The target was a PEP-CTERM sorting domain-containing protein from Methylococcaceae, or possibly one domain of it: MKNQLKLLTVAVLASMGAEAYASSVTYVLDQTNVSGFTEPGNFGTVTIEDGVNIFGDSNAVKFTVDVNNEVLRSRPSSPYRNDDALGVQQFGFNLNGISLPSARELNSIRLPTIFDPRSYSVTLNARLDGFGTFAVIDRTFDEERVVDPLVFYIVGIEGDSINSYIAPSTGSASQGNALFAAEIVGFQALIDNSGSTYYKKRPTLVDEGYFATSAGSQPLPPTGDPSAVPLPAAVWMFGAGLMGLLRFTRRRSLAA

The starting design was a 64-residue minibinder: MSLENLQKRLKMLQKGLKADEDAVERAAESGDGPVYAYHKGIKAHRIEYIQQVETMIQAKQAAQ

In silico complex, binder last:
């Protein structure tokens, strides 16, 4: 009787504790279709976190696509241009062992609301220059609406996890197939042409390109930063279960 | 991105946050649980962008 209660309590706490931790992985955008950049490089990162509690879903998956502003520096602002935003115009990823609903049901992807919910949309099974065909592409038609970082969520997929999104692009890829790719715009990079064999040896200004994670890439080692586990959600679910156990004399089916 | 453009982006985000707060309040008053959860998610997502932009602004100001 006492031993059964202790065993049940330990099992519930261990299970809740395990489910309270979100996993997170980070990949580097280390390839590009832009001549003159050093490869492999560090053009940005793709961070994927599962077990996110948002939009009424406890199994949401969060993507953060972050531009490395030390390498891809913002171009100078202008009072006469509307296109001085540095950011991600397209982001492609793939599916591993899952299917997303039809395009009409792609409301599973919660895009940024910074400018206008209509500014980003989803395209399925399309190419990103040099890196093959991607199952899902987040894109905006408007360079004024690009963001850095790009943060979006995938919701409504039962039992979803990071692994659902780790798969290479398909089809022909002149730069190599990739786990992820991003079109990044609004930067200004000076490409050194001093080794060029054509008659112009002046530096070239580049302000856009495609950047990708090699298909064989491993995620970065964990940084040691505390995971942004939504403590209020996990604590709330744990607390509610514990309160039910403590308050009640009828049944204690929810052991704390 | 320039400090001026970051500040402009922050202003637009803060305007949107006020709209999100109003939408959450309306959904709470109507008792529509699914709509409430949706707008709370939008609000939470926008707050993340506001925090990122504020961090970038602070970094730009510290570099001046």

The site considered here consisted mostly of target loops, including Ile54 to Gly56, Arg110 to Phe115 and Glu144 to Pro149, together with the strand residues Lys62, Leu150, Val151 and Tyr153. All structures and binding outcomes were computed rather than measured. Each mutant was built from, and compared with, the best design so far, termed the incumbent. The first incumbent was the starting design, which could not be placed reliably on the target.

## Tyr49Phe

The first mutation removed the hydroxyl from Tyr49, a residue of the binder's second helix whose partners were undefined. The predicted outcome for engagement of the target was a loss. The mutant also lacked a reliable pose, so no contact explained the result.

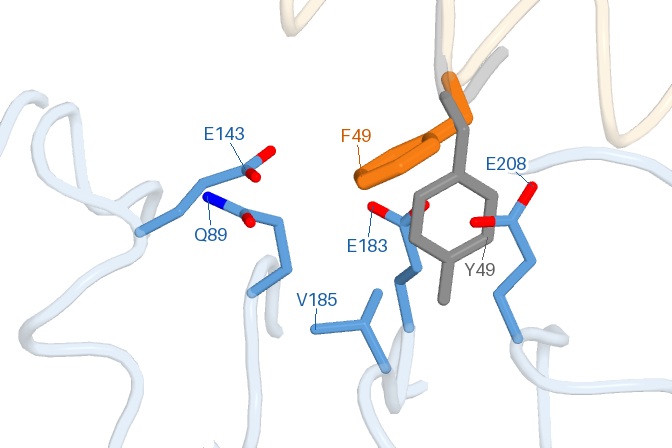
Tyr49Phe near target Gln89, Glu143 and Glu183, with the earlier binder overlaid on the mutant's pose (old side chain gray, new orange, target residues blue). Only one of the repeated predictions is pictured each time, with dashes for its possible hydrogen bonds; the description keeps to bonds found in a majority of the models.

## Tyr49Gln

Tyr49Gln exchanged the same ring for a flexible amide. With this mutation, the binder was predicted to bind less tightly, and its placement remained uncertain. Taken with Tyr49Phe, this suggested that neither a ring nor a polar group alone could replace tyrosine.

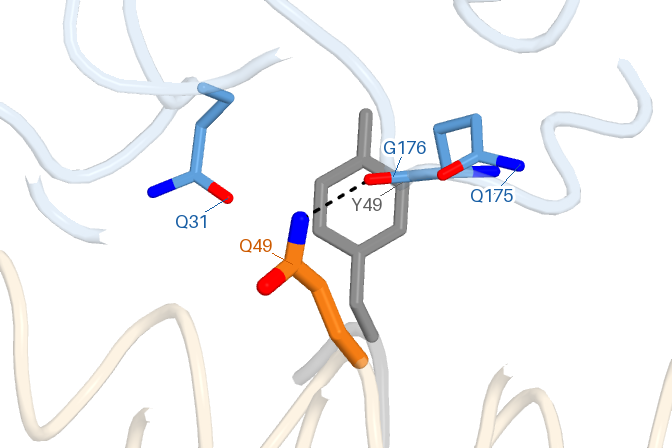
Tyr49Gln near target Gln31, Gln175 and Gly176, with the earlier binder overlaid on the mutant's pose.

## Ile42His

Ile42His put a polar ring in place of an aliphatic second-helix residue with no assigned partners. The change was computed to destabilize the complex. Lost hydrophobic surface may have mattered, but there were no dependable contacts to confirm it.

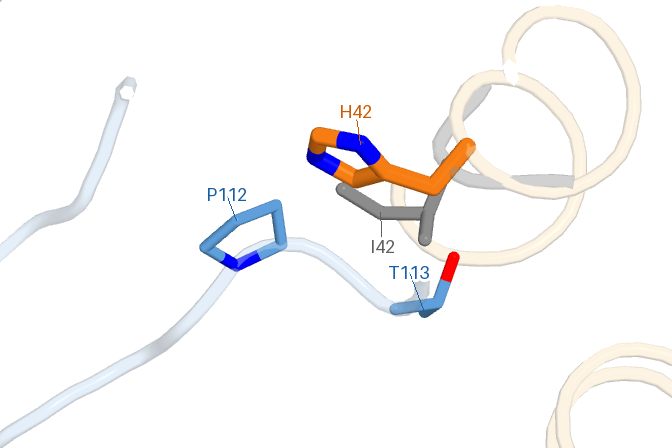
Ile42His near target Pro112 and Thr113, with the earlier binder overlaid on the mutant's pose.

## His45Ile and Tyr49Phe

These mutations made two positions a helical turn apart, both without known contacts, more hydrophobic. In the prediction, they rendered the binder less sticky toward the target. No credible pose emerged, and since Tyr49Phe was unfavorable alone, the pair said little about isoleucine.

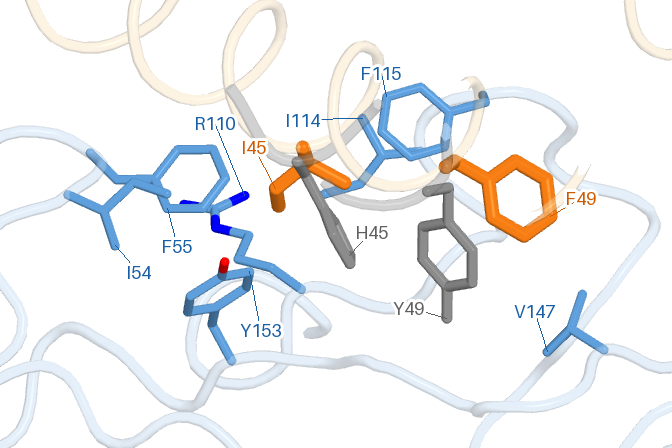
His45Ile and Tyr49Phe among target Phe55, Arg110, Ile114, Phe115 and Tyr153.

## Tyr38Trp and Gly41Phe

This mutant enlarged one aromatic residue and added another in the second helix of the still unplaced binder. It was expected to come out behind the incumbent in binding. Crowding was conceivable, but the pose stayed unresolved and neither mutation could be singled out.

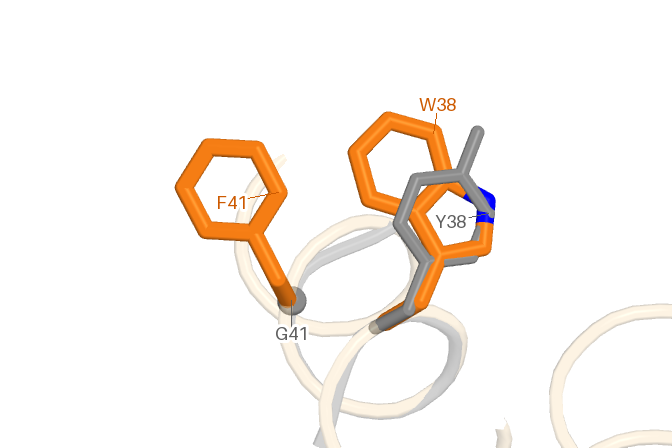
Tyr38Trp and Gly41Phe, with the earlier binder overlaid on the mutant's pose and no target residue near enough to draw.

## Arg9Ile and Tyr49Leu

Aliphatic residues replaced Arg9 in the first helix and Tyr49 in the second, neither of which had defined partners. With both in place, the target was modelled as engaged worse than by the incumbent. The geometry was again too uncertain to supply a reason.

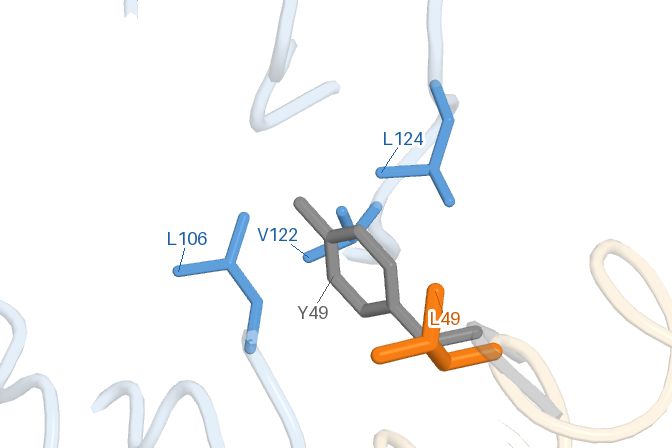
Tyr49Leu near target Leu106, Val122 and Leu124, with the earlier binder overlaid on the mutant's pose.

## Arg46Phe and Tyr49Phe

Phenylalanine was placed at two neighboring positions on the second helix, both with undetermined contacts. The computed outcome for engagement was a loss. No trustworthy pose resulted, and the effect of removing the charge could not be separated from that of removing the hydroxyl.

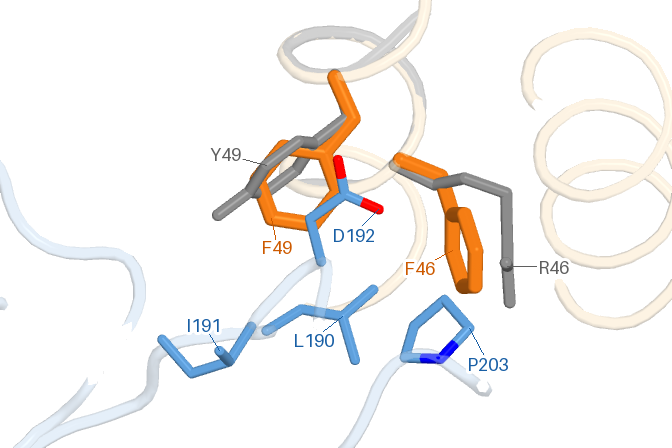
Arg46Phe and Tyr49Phe near target Leu190, Ile191, Asp192 and Pro203, with the earlier binder overlaid on the mutant's pose.

## Arg46Val

Here the same long, charged arginine alone became a short, branched valine. The binder was predicted to hold the target less tightly. Reduced reach or valine's poor helix propensity could have contributed, although the unsettled pose offered no evidence.

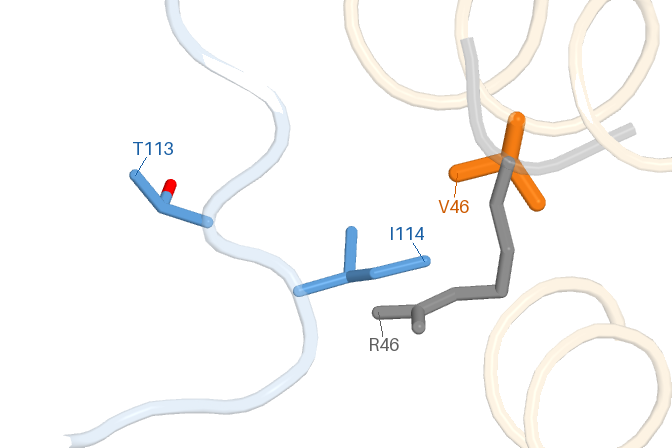
Arg46Val beside target Thr113 and Ile114.

## Ala37Glu and His45Phe

Still on the starting design, with its contacts undefined, this mutant added a carboxylate and a phenyl ring to the second helix. The pair was predicted to stabilize the complex greatly, and both mutations were carried forward in a new incumbent.

The binder now adopted a well-defined pose. Its Glu37 rested against target Gly56, while its Phe45 lay among target Phe55, Arg110, Leu111, Pro112, Ile114, Phe115, Val151 and Tyr153. This largely nonpolar patch plausibly suited phenylalanine better than histidine, but neither mutation was tried alone, so the credit belonged to the pair.

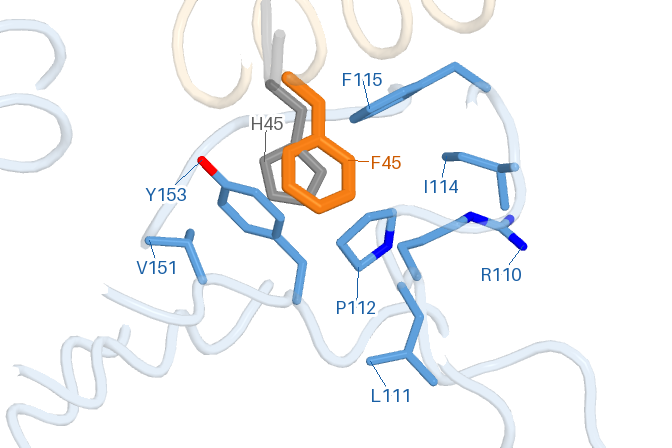
His45Phe among target Arg110, Leu111, Pro112, Ile114, Phe115, Val151 and Tyr153.

## Gly41Ala

Gly41Ala added a methyl group where the second helix had only grazed target Ile54 and Phe55. It rendered the modelled binder far less sticky. The defined pose disappeared, suggesting that the helix passed too close to this loop to admit a side chain, a reading compatible with the earlier mutant containing Gly41Phe.

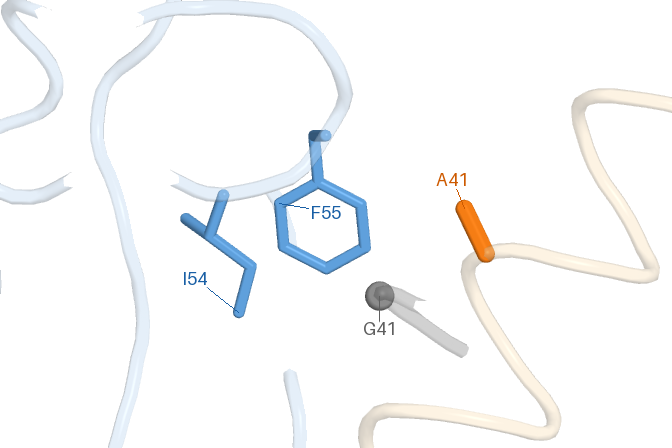
Gly41Ala beside target Ile54 and Phe55.

## Phe45Ile and Arg46Ile

Isoleucine replaced both binder Phe45, seated in the nonpolar patch, and Arg46, which leaned on target Phe115. The mutant was expected to fall far behind the incumbent. It could no longer be placed with confidence, and either mutation, or two adjacent β-branched residues in a helix, might have been responsible.

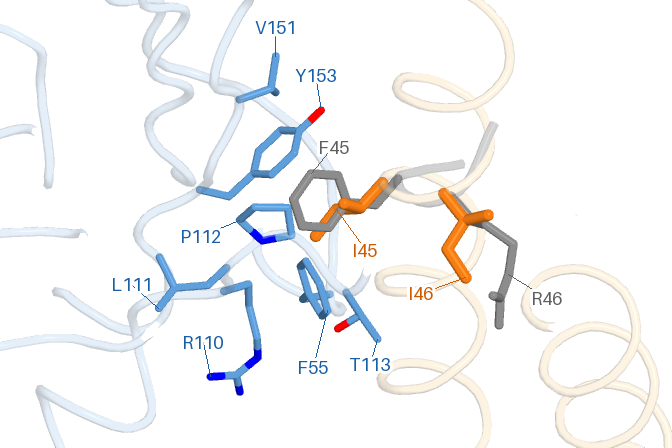
Phe45Ile and Arg46Ile among target Phe55, Arg110, Pro112, Thr113 and Tyr153.

## Arg9Ile and Leu13Phe

Both mutations fell in the binder's first helix. Arg9 had formed a salt bridge with target Asp116, hydrogen-bonded to the Glu144 backbone and lain against the like-charged Arg145, while binder Leu13 had touched target Phe115. With the pair in place, predicted engagement was far worse than the incumbent's, and no reliable pose remained. Isoleucine could not reproduce arginine's polar bonds and phenylalanine may have been too bulky, but their contributions were not separated.

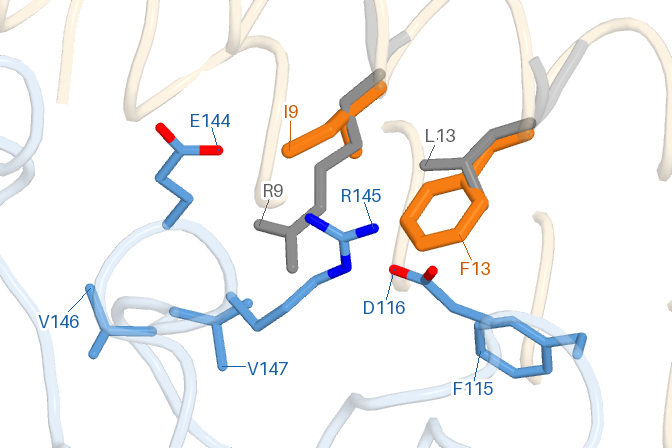
Arg9Ile and Leu13Phe laid onto the earlier design's pose, near target Phe115, Asp116, Glu144 and Arg145.

## Met56Lys

Met56Lys introduced a positive charge late in the second helix, where methionine had rested on target Val147. The predicted outcome for engagement was an improvement, and this mutant became the incumbent.

Lys56 hydrogen-bonded to the backbone of target Asp148. The pose shifted, letting binder Tyr49 pack against target Val151 and bond to its backbone. Binder Asn5 lost a hydrogen bond to target Glu144, and binder Arg9 moved away from target Arg145. The new backbone bonds and reduced charge repulsion probably outweighed the losses.

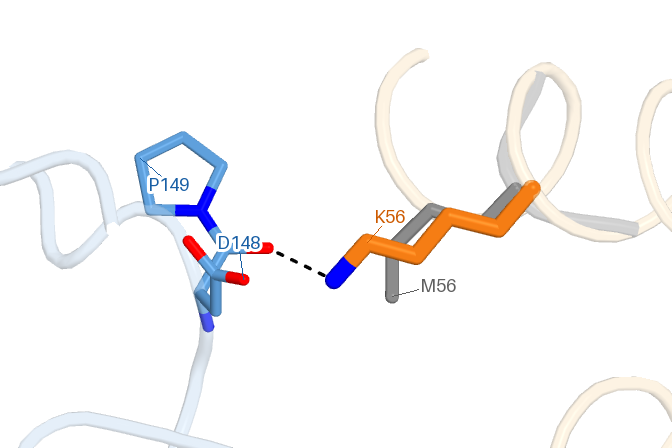
Met56Lys near target Asp148 and Pro149, with the earlier binder overlaid on the mutant's pose.

## Phe45Ile

Phe45Ile was now made alone, removing the ring that spanned target Phe55, the Arg110 to Phe115 loop, Val151 and Tyr153. The binder was predicted to bind more tightly, and the mutation was retained.

Ile45 kept only target Phe55, Arg110 and Tyr153 as partners, and the binder resettled. Its Arg9 and Met12 reached target Phe115, its Leu13 moved from Phe115 to Ile114, and its Ile42 and Arg46 left Ile114 and Phe115, respectively. The smaller hydrophobe may have let the first helix sit better against the loop. The result also pointed to the accompanying mutations in both earlier Ile45 mutants as the liabilities, although the backgrounds differed.

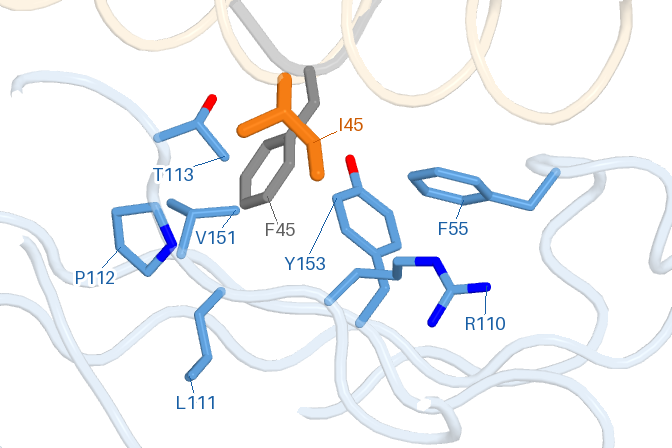
Phe45Ile among target Phe55, Arg110, Leu111, Pro112, Val151 and Tyr153.

## Ala44Gly and Ala59Thr

These mutations replaced two second-helix alanines: Ala44 had brushed target Ile54, and Ala59 had no persistent partner. Together they were computed to destabilize the complex. Neither new residue contacted the target consistently, so the interface explained little; both favor helices less than alanine does, which may have been the cost.

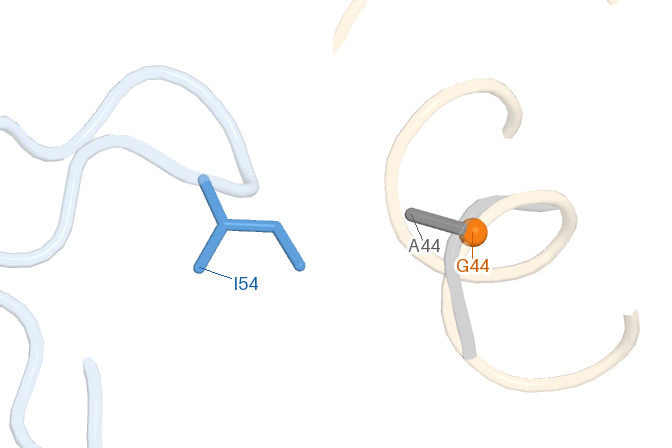
Ala44Gly beside target Ile54.

## Tyr38Gly and Tyr49Ile

This mutant removed two rings from the binder. Tyr38 had lain against target Phe55 and Arg110, while Tyr49 had contacted target Pro112, Ile114, Val147 and Val151 and bonded to the Val151 backbone. The mutations rendered the binder far less sticky in the prediction.

Gly38 scarcely reached target Phe55, and Ile49 met target Pro112 and Phe115 without a hydrogen bond. In the shifted pose, binder Arg9 lost target Phe115 and the Glu144 backbone and again approached Arg145, while binder Met1 traded target Ala85 for Asn82 and Glu144. Lost aromatic packing and hydrogen bonding were the likely causes, though the penalty could not be divided between the mutations.

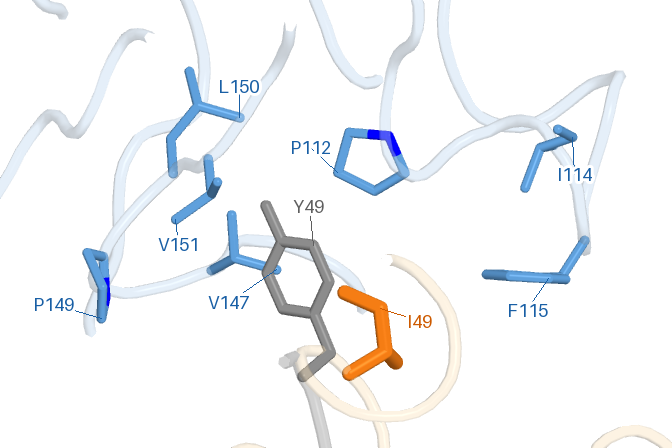
Tyr49Ile among target Pro112, Ile114, Phe115, Val147 and Val151.

## The best design and the target's preferences

The best design carried Ala37Glu, His45Ile (by way of phenylalanine) and Met56Lys, and ranked far above the start in predicted binding: MSLENLQKRLKMLQKGLKADEDAVERAAESGDGPVYEYHKGIKAIRIEYIQQVETKIQAKQAAQ

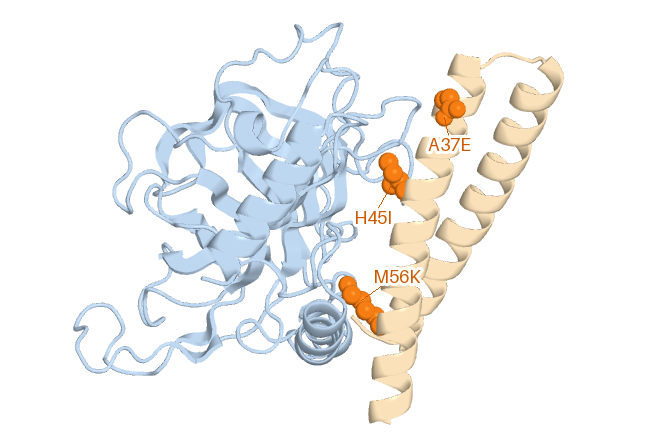
The whole final complex, with the target pale blue, the binder pale orange and side chains that differ from the start as orange spheres.

The predictions favored a second helix presenting Tyr38, Ile42 and a hydrophobic residue at 45 to target Phe55. Position 45 also met target Arg110 and Tyr153, and isoleucine surpassed phenylalanine there in the one direct comparison. Tyrosine was preferred at 49, where it combined nonpolar packing with a bond to the target Val151 backbone. From the first helix, Arg9, Met12 and Leu13 covered target Ile114 and Phe115.

Around this core, the favored design used long polar side chains, mostly to reach the target's backbone: Arg9 to Glu144 and Val146, Glu37 to Gly56, Arg46 to Thr113, Gln52 to Pro149 and Lys56 to Asp148. Binder Glu48 added a salt bridge to target Lys62 and a hydrogen bond to Tyr153, although, like Gln52, it was never varied.

The predictions disfavored a side chain at binder position 41, histidine at 42 and the replacements tried for Arg46 and Tyr49. On evidence from paired mutations only, they also argued against altering Arg9, Leu13 or Tyr38, or exchanging helical alanines for poorer helix formers.